Designing a nanobody against the sporulation protein YqfC

The target is YqfC, a sporulation protein from Halobacteroidaceae; the sequence used may be just one domain of it.

Target sequence: MSQDREFIEELKNKFAELFEMPKDTVLDAPRISMVGNMELTLENHRGIIEYTEDQVRIRINSGQVVISGAELIIADLTKQTVNIKGQIIDISFKF

Starting nanobody: QVQLVESGGGLVQTGDSLRLSCAASGRTFVIIAMGWFRQAPGKERELVAAIDWLDGTTYYADFAKGRFTISRDNAKNMLYLRMSSLKPEDTAVYYCAAVVLGPGSSQNNLDSYWGQGTQVTVSS

Backbone model:
């Protein structure tokens, strides 16, 4: 148990050094595109703050974007983009 | 909610090659990173190699450089470790590990998973 937890933290530490995502130097404004209310892509994100089936909270250069809905799934994630599928009900910004 | 299943271990001779595979399965998860760890009897588990799942950047422990190659197949959620020029010192249980983003997690509190391990034994 404790040795497994230590190795898990070591894995996260090794990856954190190699896999910084997103960098503080992401200066471009976020760009949101949607396919109806079922798919949303956000470019130039600064990371995923929280991910649940009814809410995905995304950091951006100016604050946060909160995607609310039902059956939300992060279908794809890169260093620059996040793709969310599901029933999107609300998009709010927190500056 | 993620399952990791290793395969490809076995008994080989010094100088041989082996390829380990790890299949990741489950629902509604995004792999952030994966890696291979090993543990010899009486020793601590140690990192062998790791790969950033988002961009493919790799990391190798010093003992693995030049002999081991980590690779992935994003479409199939498969992780591989090709081990060549094997030595008796490489004898260990090899574990696949993953760090994932799934429902109920965040980038500051990612979920992590381990496979059950596969034995690699290198005879002299």
């Amino acid at each position: 148990m404790s040795q497994d937890r230590e190795f898990i933290e070591e894995l996260k530490n090794k990856f954190a050094e190699l896999f910084e995502m997103p960098k503080d130097t992401v200066l471009d404004a976020p760009r949101i595109s949607m396919v109806g209310n079922m798919e949303l892509t956000l470019e130039n994100h600064r990371g995923i703050i929280e991910y649940t089936e009814d809410q995905v909270r995304i950091r951006i250069n100016s604050g946060q974007v909160v995607i609310s809905g039902a059956e939300l799934i992060i279908a794809d994630l890169t260093k620059q983009t996040v793709n969310i599928k599901g029933q999107i009900i609300d998009i709010s910004f927190k500056f | 909610q993620v399952q990791l299943v290793e395969s490809g271990g076995g008994l080989v001779q010094t100088g041989d090659s082996l390829r380990l595979s790890c299949a990741a399965s489950g629902r509604t998860f995004v792999i952030i990173a994966m890696g291979w760890f090993r543990q010899a009897p009486g020793k601590e588990r140690e990192l062998v190699a790791a790969i950033d799942w988002l961009d493919g950047t790799t990391y190798y422990a010093d003992f693995a450089k030049g002999r081991f190659t980590i690779s992935r197949d994003n479409a199939k959620n498969m992780l591989y470790l090709r081990m060549s020029s094997l030595k008796p010192e490489d004898t260990a249980v090899y574990y696949c590990a993953a760090v994932v983003l799934g429902p109920g997690s965040s980038q500051n509190n990612l979920d992590s998973y381990w496979g059950q391990g596969t034995q690699v034994t290198v005879s002299s």

Numbering runs sequentially along each chain, without an antibody scheme. The site combines the target's N-terminal helix, including Phe7, Ile8, Leu11 and Phe15, with a stretch around Ile48 and Tyr51 and another around Ile74. Every structure and binding outcome here is predicted by computation, and none is measured.

Mutations are always in the nanobody. Each variant is built from and compared with the reference, the best design so far, which is initially the starting nanobody.

1. Q: Ser112 in CDR3 rests against the target's Ile8. What does S112E do?

A: It is computed to be favorable and becomes the reference. The glutamate forms salt bridges with the target's Arg5 and Lys12, which probably outweigh repulsion from nearby Glu9. The pose also shifts, and the nanobody's Thr28 gains a backbone hydrogen bond to the target's Tyr51.

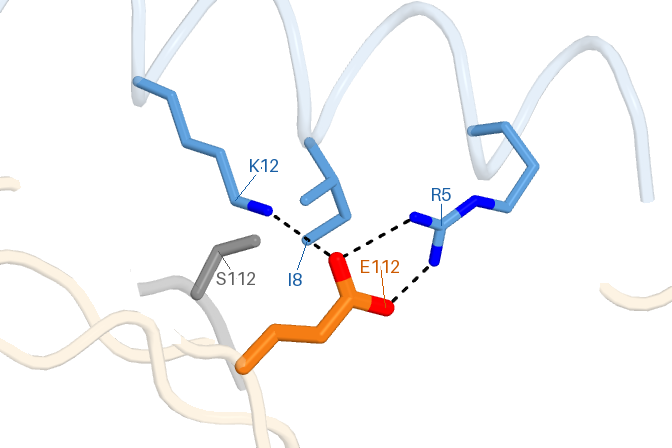
S112E beside Arg5, Ile8 and Lys12, with the old side chain gray, the new one orange and target residues blue. Each close-up shows one of several predicted models, with close polar atoms joined by dashes; the text counts only contacts that most of the models share.

2. Q: In CDR3, Leu101 lies against the target's Ile48 and Tyr51, while Asn108 grazes its Ala16. How do L101S and N108Y fare together?

A: The variant ranks far worse, and no reliable bound structure emerges. Losing leucine's hydrophobic contact could be responsible, as could the bulky tyrosine; the effects cannot be separated.

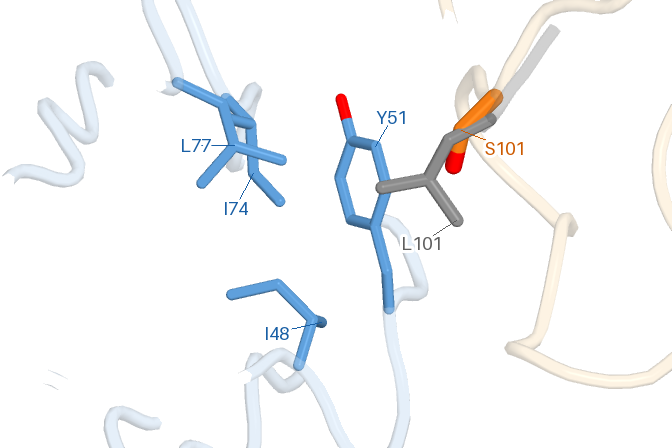
L101S with the target's Ile48, Tyr51, Ile74 and Leu77.

3. Q: Leu54 in CDR2 touches the target's Phe15. Gln107 in CDR3 contacts Phe15, Gly47 and Ile48, hydrogen bonding to the Ile48 backbone. What follows from L54F with Q107L?

A: This is a poorer predicted binder. Phe54 adds the target's Leu77 and Thr78, and Leu107 adds Phe19, but the hydrogen bonds to Ile48 disappear. The extra nonpolar contact may not repay that loss, though either mutation could be at fault.

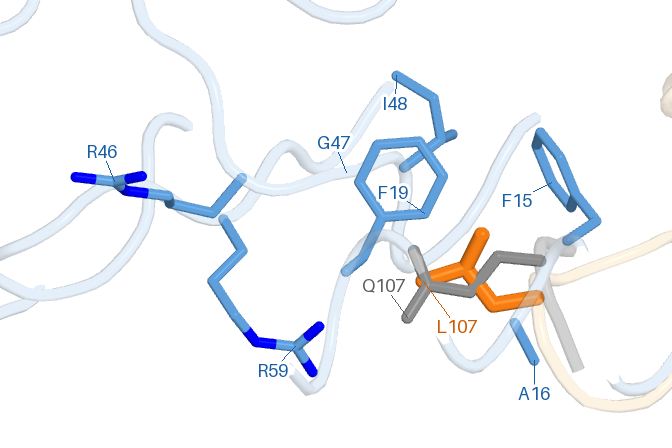
Q107L among target residues including Phe15, Phe19, Gly47 and Ile48.

4. Q: Tyr59 in CDR2 covers the target's Phe7 and Leu11 and hydrogen bonds to Lys14. Where does Y59L land?

A: It scores below the reference. Leucine keeps only Phe7, and the nanobody's Asp55 loses its salt bridge to Lys14. Tyrosine seems to suit this spot by offering a ring to the hydrophobic residues and a hydroxyl to the lysine.

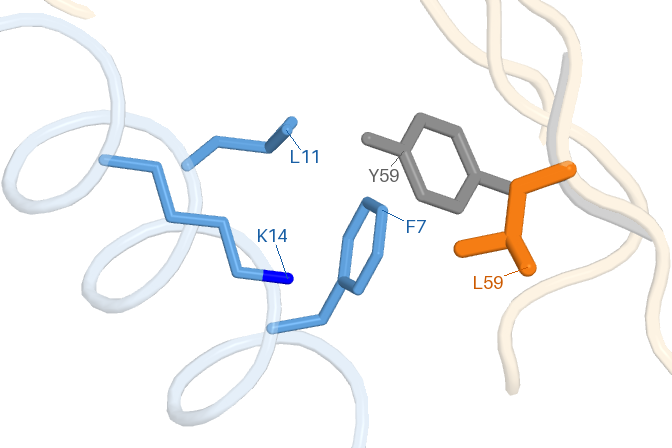
Y59L next to the target's Phe7, Leu11 and Lys14.

5. Q: Thr57 in CDR2 only brushes the target's Lys14. What is the effect of T57S?

A: The variant ranks about level, so the reference stays. Serine is just as marginal a contact, suggesting that threonine's methyl group contributes little.

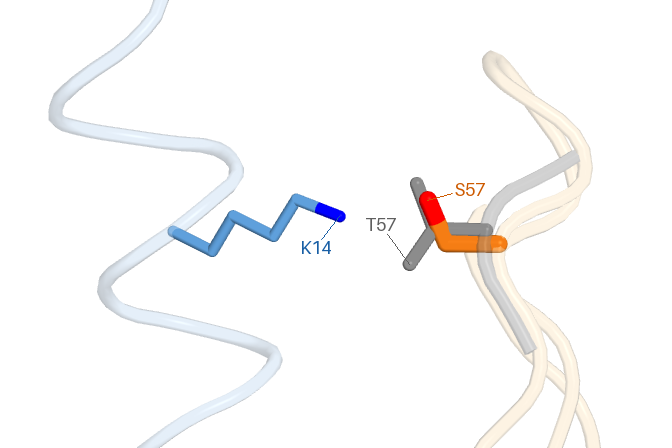
T57S near the target's Lys14.

6. Q: Leu101 meets the target's Ile48 and Tyr51, and Pro103, also in CDR3, leans on Tyr51. How does L101V with P103K compare?

A: The pair is computed to be unfavorable. Val101 keeps both partners and adds Phe15, but Lys103 hardly reaches Tyr51 or Glu53, and the nanobody's Thr28 loses its hydrogen bond to Tyr51. A looser hold around that tyrosine may explain the result, without singling out either mutation.

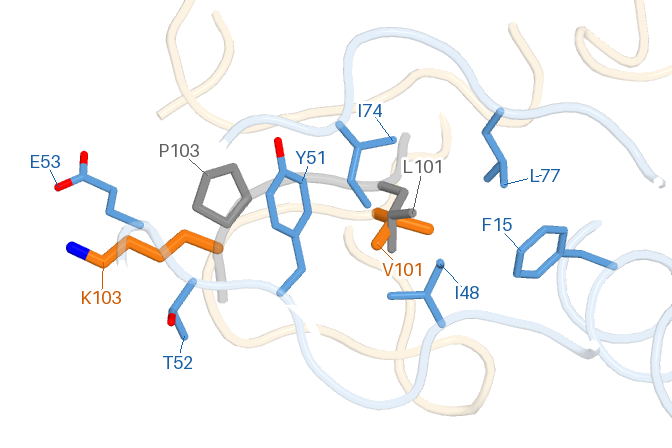
L101V and P103K with target residues including Phe15, Ile48, Tyr51 and Glu53.

7. Q: Gly104 in CDR3 makes a backbone-to-backbone hydrogen bond with the target's Tyr51. What happens with G104S?

A: It ranks worse. The hydrogen bond survives, so the contacts offer no explanation. The loop may need a backbone shape that glycine adopts more easily.

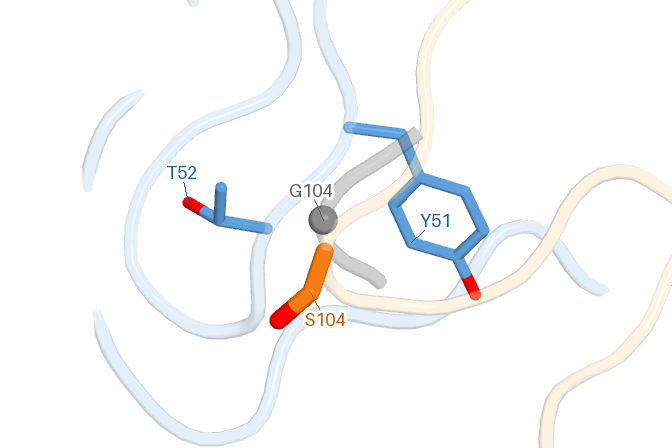
G104S beside the target's Tyr51 and Thr52.

8. Q: Asn108 sits at the fringe, just within reach of the target's Ala16. What does N108D bring?

A: The mutation is computed to be roughly neutral and is not kept. Aspartate, similar in size and also polar, makes the same faint contact.

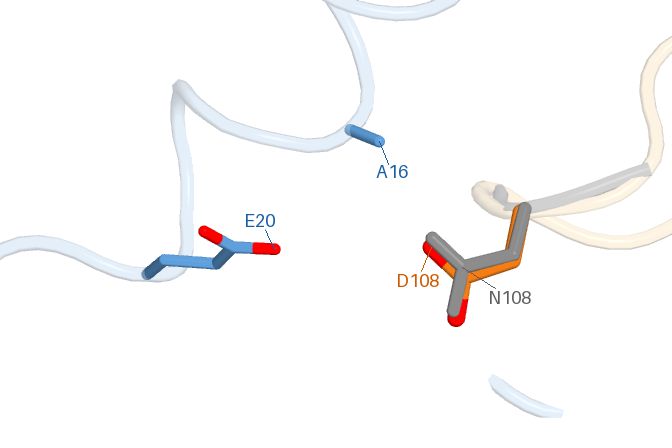
N108D near the target's Ala16 and Glu20.

9. Q: In CDR3, Val99 touches the target's Ile8 and Lys12, while Ser105 skims Glu50 and Tyr51. How do V99I and S105F perform?

A: The variant is a better predicted binder, and both mutations enter the reference. Ile99 adds Leu11 on the target's helix. Phe105 lies against Ile48 and Ile49, with a backbone hydrogen bond to Tyr51. Either could help by burying hydrophobic surface; this comparison alone cannot divide the credit.

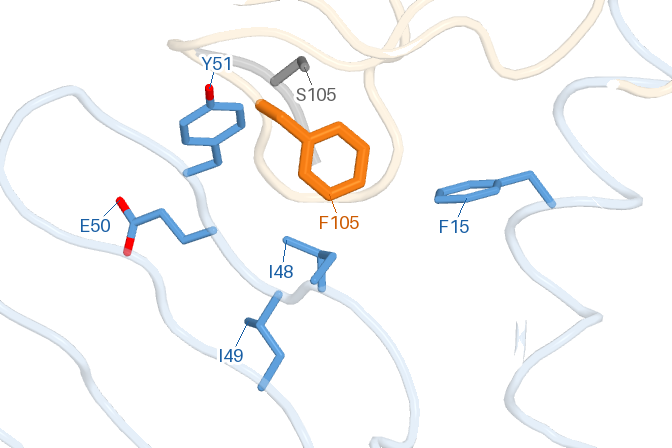
S105F with the target's Phe15, Ile48, Ile49, Glu50 and Tyr51.

10. Q: Gly102 in CDR3 has a glancing contact with the target's Tyr51, and Phe105 engages Ile48, Ile49 and the Tyr51 backbone. What comes of G102F with F105W?

A: The variant scores far below the reference. Phe102 finds no new partner, while Trp105 trades Ile49 for Phe15 and keeps the hydrogen bond. These contacts hardly explain so large a drop; added bulk or the loss of glycine may strain the loop.

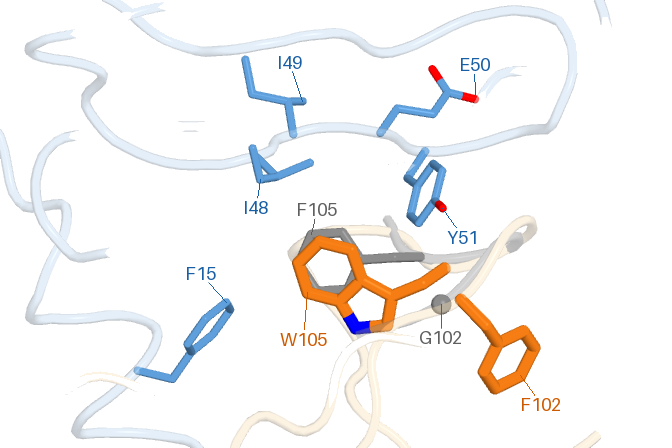
G102F and F105W near the target's Phe15, Ile48, Ile49 and Tyr51.

11. Q: Ile99 nestles among the target's Ile8, Leu11 and Lys12. How does I99A rank?

A: Worse than the reference. Alanine has no consistent contact with the target, and the nanobody's Leu54, Asp55 and Tyr59 each lose a contact with the helix. A lone methyl group is probably too short to fill this space.

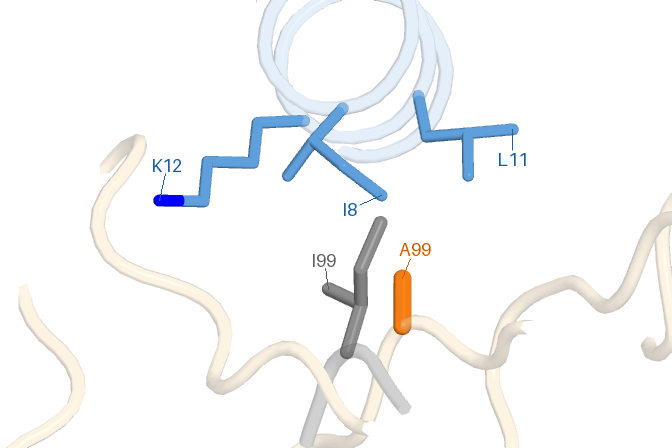
I99A facing the target's Ile8, Leu11 and Lys12.

12. Q: Tyr59 engages the target's Phe7, Leu11 and Lys14, while Asn108 lightly touches Ala16. What about Y59T with N108L?

A: The result is a poorer predicted binder. Thr59 retains only Phe7. Leu108 reaches the target's Ile48, while the nanobody's Phe105 loses Ile49. The losses at position 59 echo Y59L, though Leu108 may share the blame.

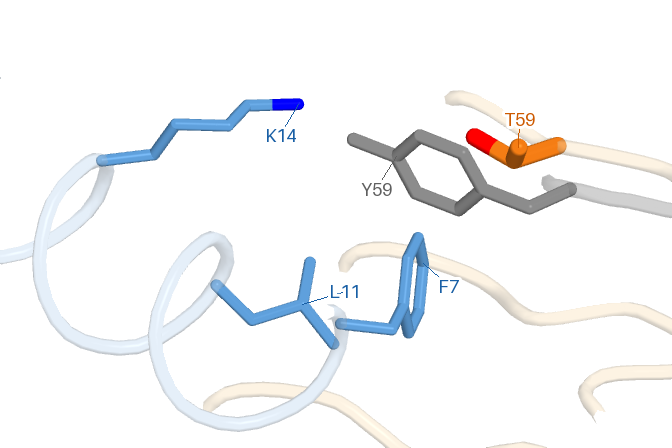
Y59T beside the target's Phe7, Leu11 and Lys14.

13. Q: With Ile99 set against the target's Ile8, Leu11 and Lys12, what does I99T do?

A: It is computed to be strongly unfavorable. Threonine scarcely meets Ile8 and Leu11, and the nanobody's Phe37, Leu54 and Tyr59 lose hydrophobic contacts. Threonine is shaped like the original valine but has a hydroxyl, which may be costly in these oily surroundings and could explain a steeper fall than alanine's.

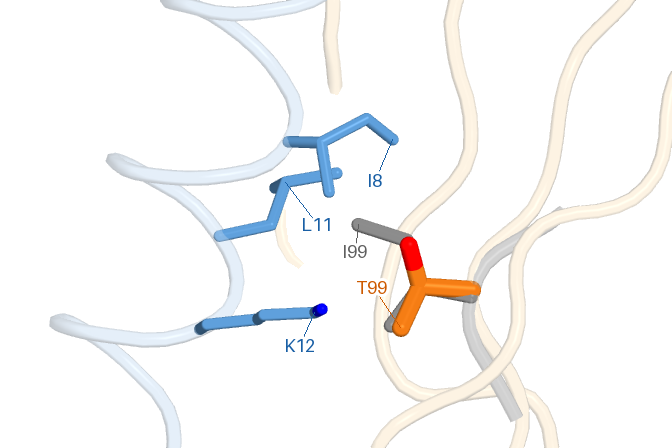
I99T with the target's Ile8, Leu11 and Lys12.

14. Q: Asp52 in CDR2 forms a salt bridge with the target's Lys14, and Ile99 contacts Ile8, Leu11 and Lys12. How do D52S and I99P fare?

A: Together they rank far worse. Ser52 only grazes the target's Leu18, Pro99 keeps just Leu11, and Lys14 loses its salt bridges to both position 52 and the nanobody's Asp55. Lost charge pairing and a poorer hydrophobic fit may both contribute, and proline could also distort the backbone.

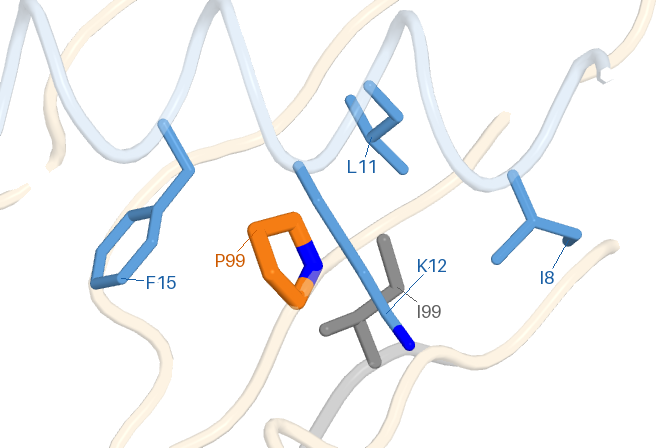
I99P near the target's Ile8, Leu11, Lys12 and Phe15.

15. Q: Asn108 makes only passing contact with the target's Ala16. Where does N108I leave the design?

A: It scores below the reference. Isoleucine reaches the target's Phe15, Phe19 and Ile48, but the nanobody's Phe105 loses Ile48, Ile49 and its hydrogen bond to Tyr51. A hydrophobic residue here seems to compete with the rest of the loop, consistent with the poorer leucine and tyrosine variants and the neutral aspartate.

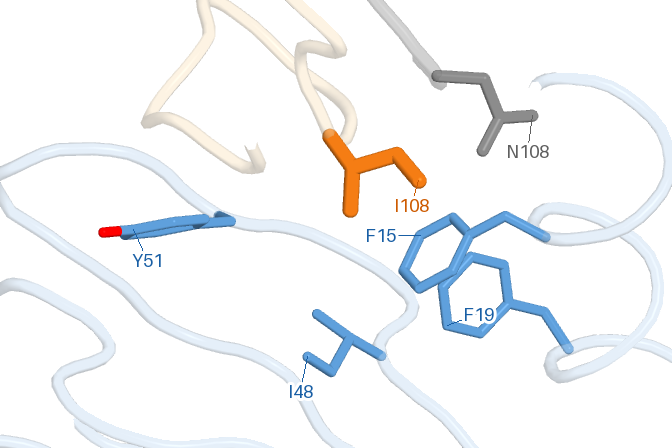
N108I with the target's Phe15, Phe19, Ile48 and Tyr51, the old binder overlaid on the new pose.

16. Q: Phe105 rests on the target's Ile48 and Ile49 and hydrogen bonds to the Tyr51 backbone. What is the effect of F105S?

A: The variant scores about even with the reference, which keeps Phe105. Serine gives up the ring's contacts but retains the hydrogen bond, and the nanobody's Gln107 regains the target's Phe15 and Gly47. With the ring apparently dispensable, V99I probably accounts for the gain in variant 9.

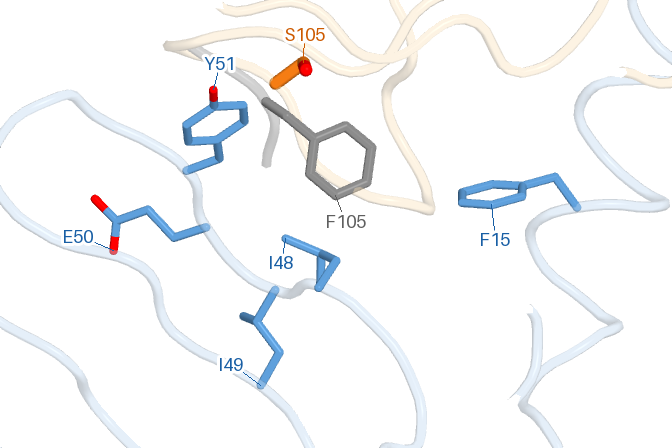
F105S beside the target's Phe15, Ile48, Ile49, Glu50 and Tyr51.

17. Q: Leu110 in CDR3 lies against the target's Lys12 and Phe15, with a backbone hydrogen bond to Lys12. How does L110I compare?

A: It is a far poorer predicted binder. All those contacts persist, leaving the drop unexplained. Isoleucine branches closer to the backbone, which might disturb the loop's shape.

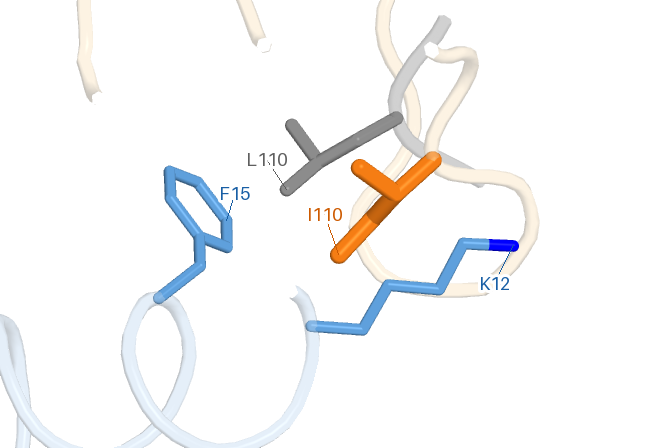
L110I against the target's Lys12 and Phe15.

18. Q: Pro103 leans on the target's Tyr51. What follows from P103Q?

A: The variant ranks better and becomes the reference. Glutamine keeps Tyr51, extends to Thr52 and Glu53, and hydrogen bonds to the backbone of the target's Leu72, while the nanobody's Val30 regains Leu77. The amide probably supplies an anchor that neither proline nor the earlier lysine provides.

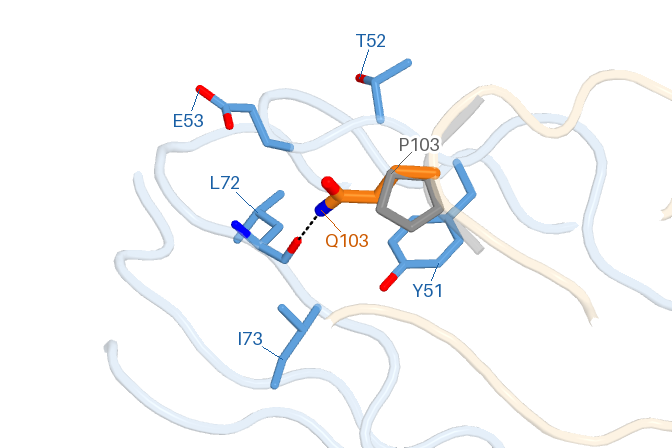
P103Q among the target's Tyr51, Thr52, Glu53, Leu72 and Ile73.

The best design overall carries V99I, P103Q, S105F and S112E. It ranks far better than the start, and its interface is predicted with confidence.

Final nanobody: QVQLVESGGGLVQTGDSLRLSCAASGRTFVIIAMGWFRQAPGKERELVAAIDWLDGTTYYADFAKGRFTISRDNAKNMLYLRMSSLKPEDTAVYYCAAIVLGQGFSQNNLDEYWGQGTQVTVSS

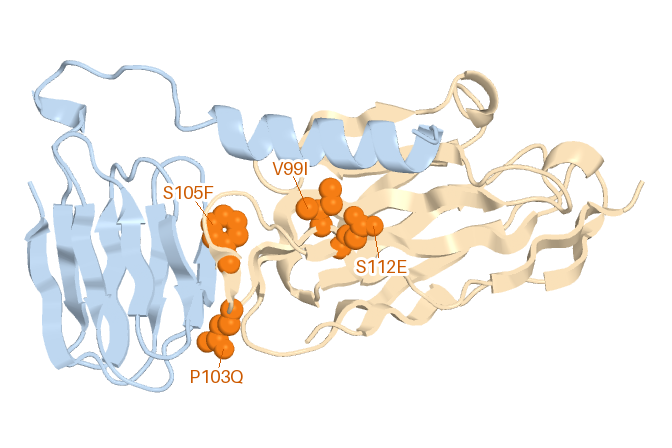
The final complex, with the target pale blue, the nanobody pale orange and side chains that differ from the start as orange spheres.

What does YqfC want from a binder? Along its helix, the predictions favor hydrophobic side chains backed by complementary charges. On the nanobody, that means isoleucine at 99 against the target's Ile8, Leu11 and Lys12, tyrosine at 59 across Phe7, Leu11 and Lys14, and leucine at 110 against Lys12 and Phe15. Glutamate at 112 pairs with the target's Arg5 and Lys12, and aspartates at 52 and 55 with Lys14.

Around the target's Tyr51, the predictions favor a CDR3 that hydrogen bonds through its backbone at 104 and 105, with glycine at 104 and glutamine at 103 reaching the target's Leu72. Leu101 and Gly102 are worth keeping, although they are changed only in paired mutations. Position 105 accepts serine or phenylalanine, and 57 serine or threonine.

The predictions disfavor alanine or threonine at 99, smaller replacements for Tyr59, isoleucine at 110 and large hydrophobic residues at 108. Added nonpolar contact appears to be a poor trade when it costs the loop its hydrogen bonds to the target.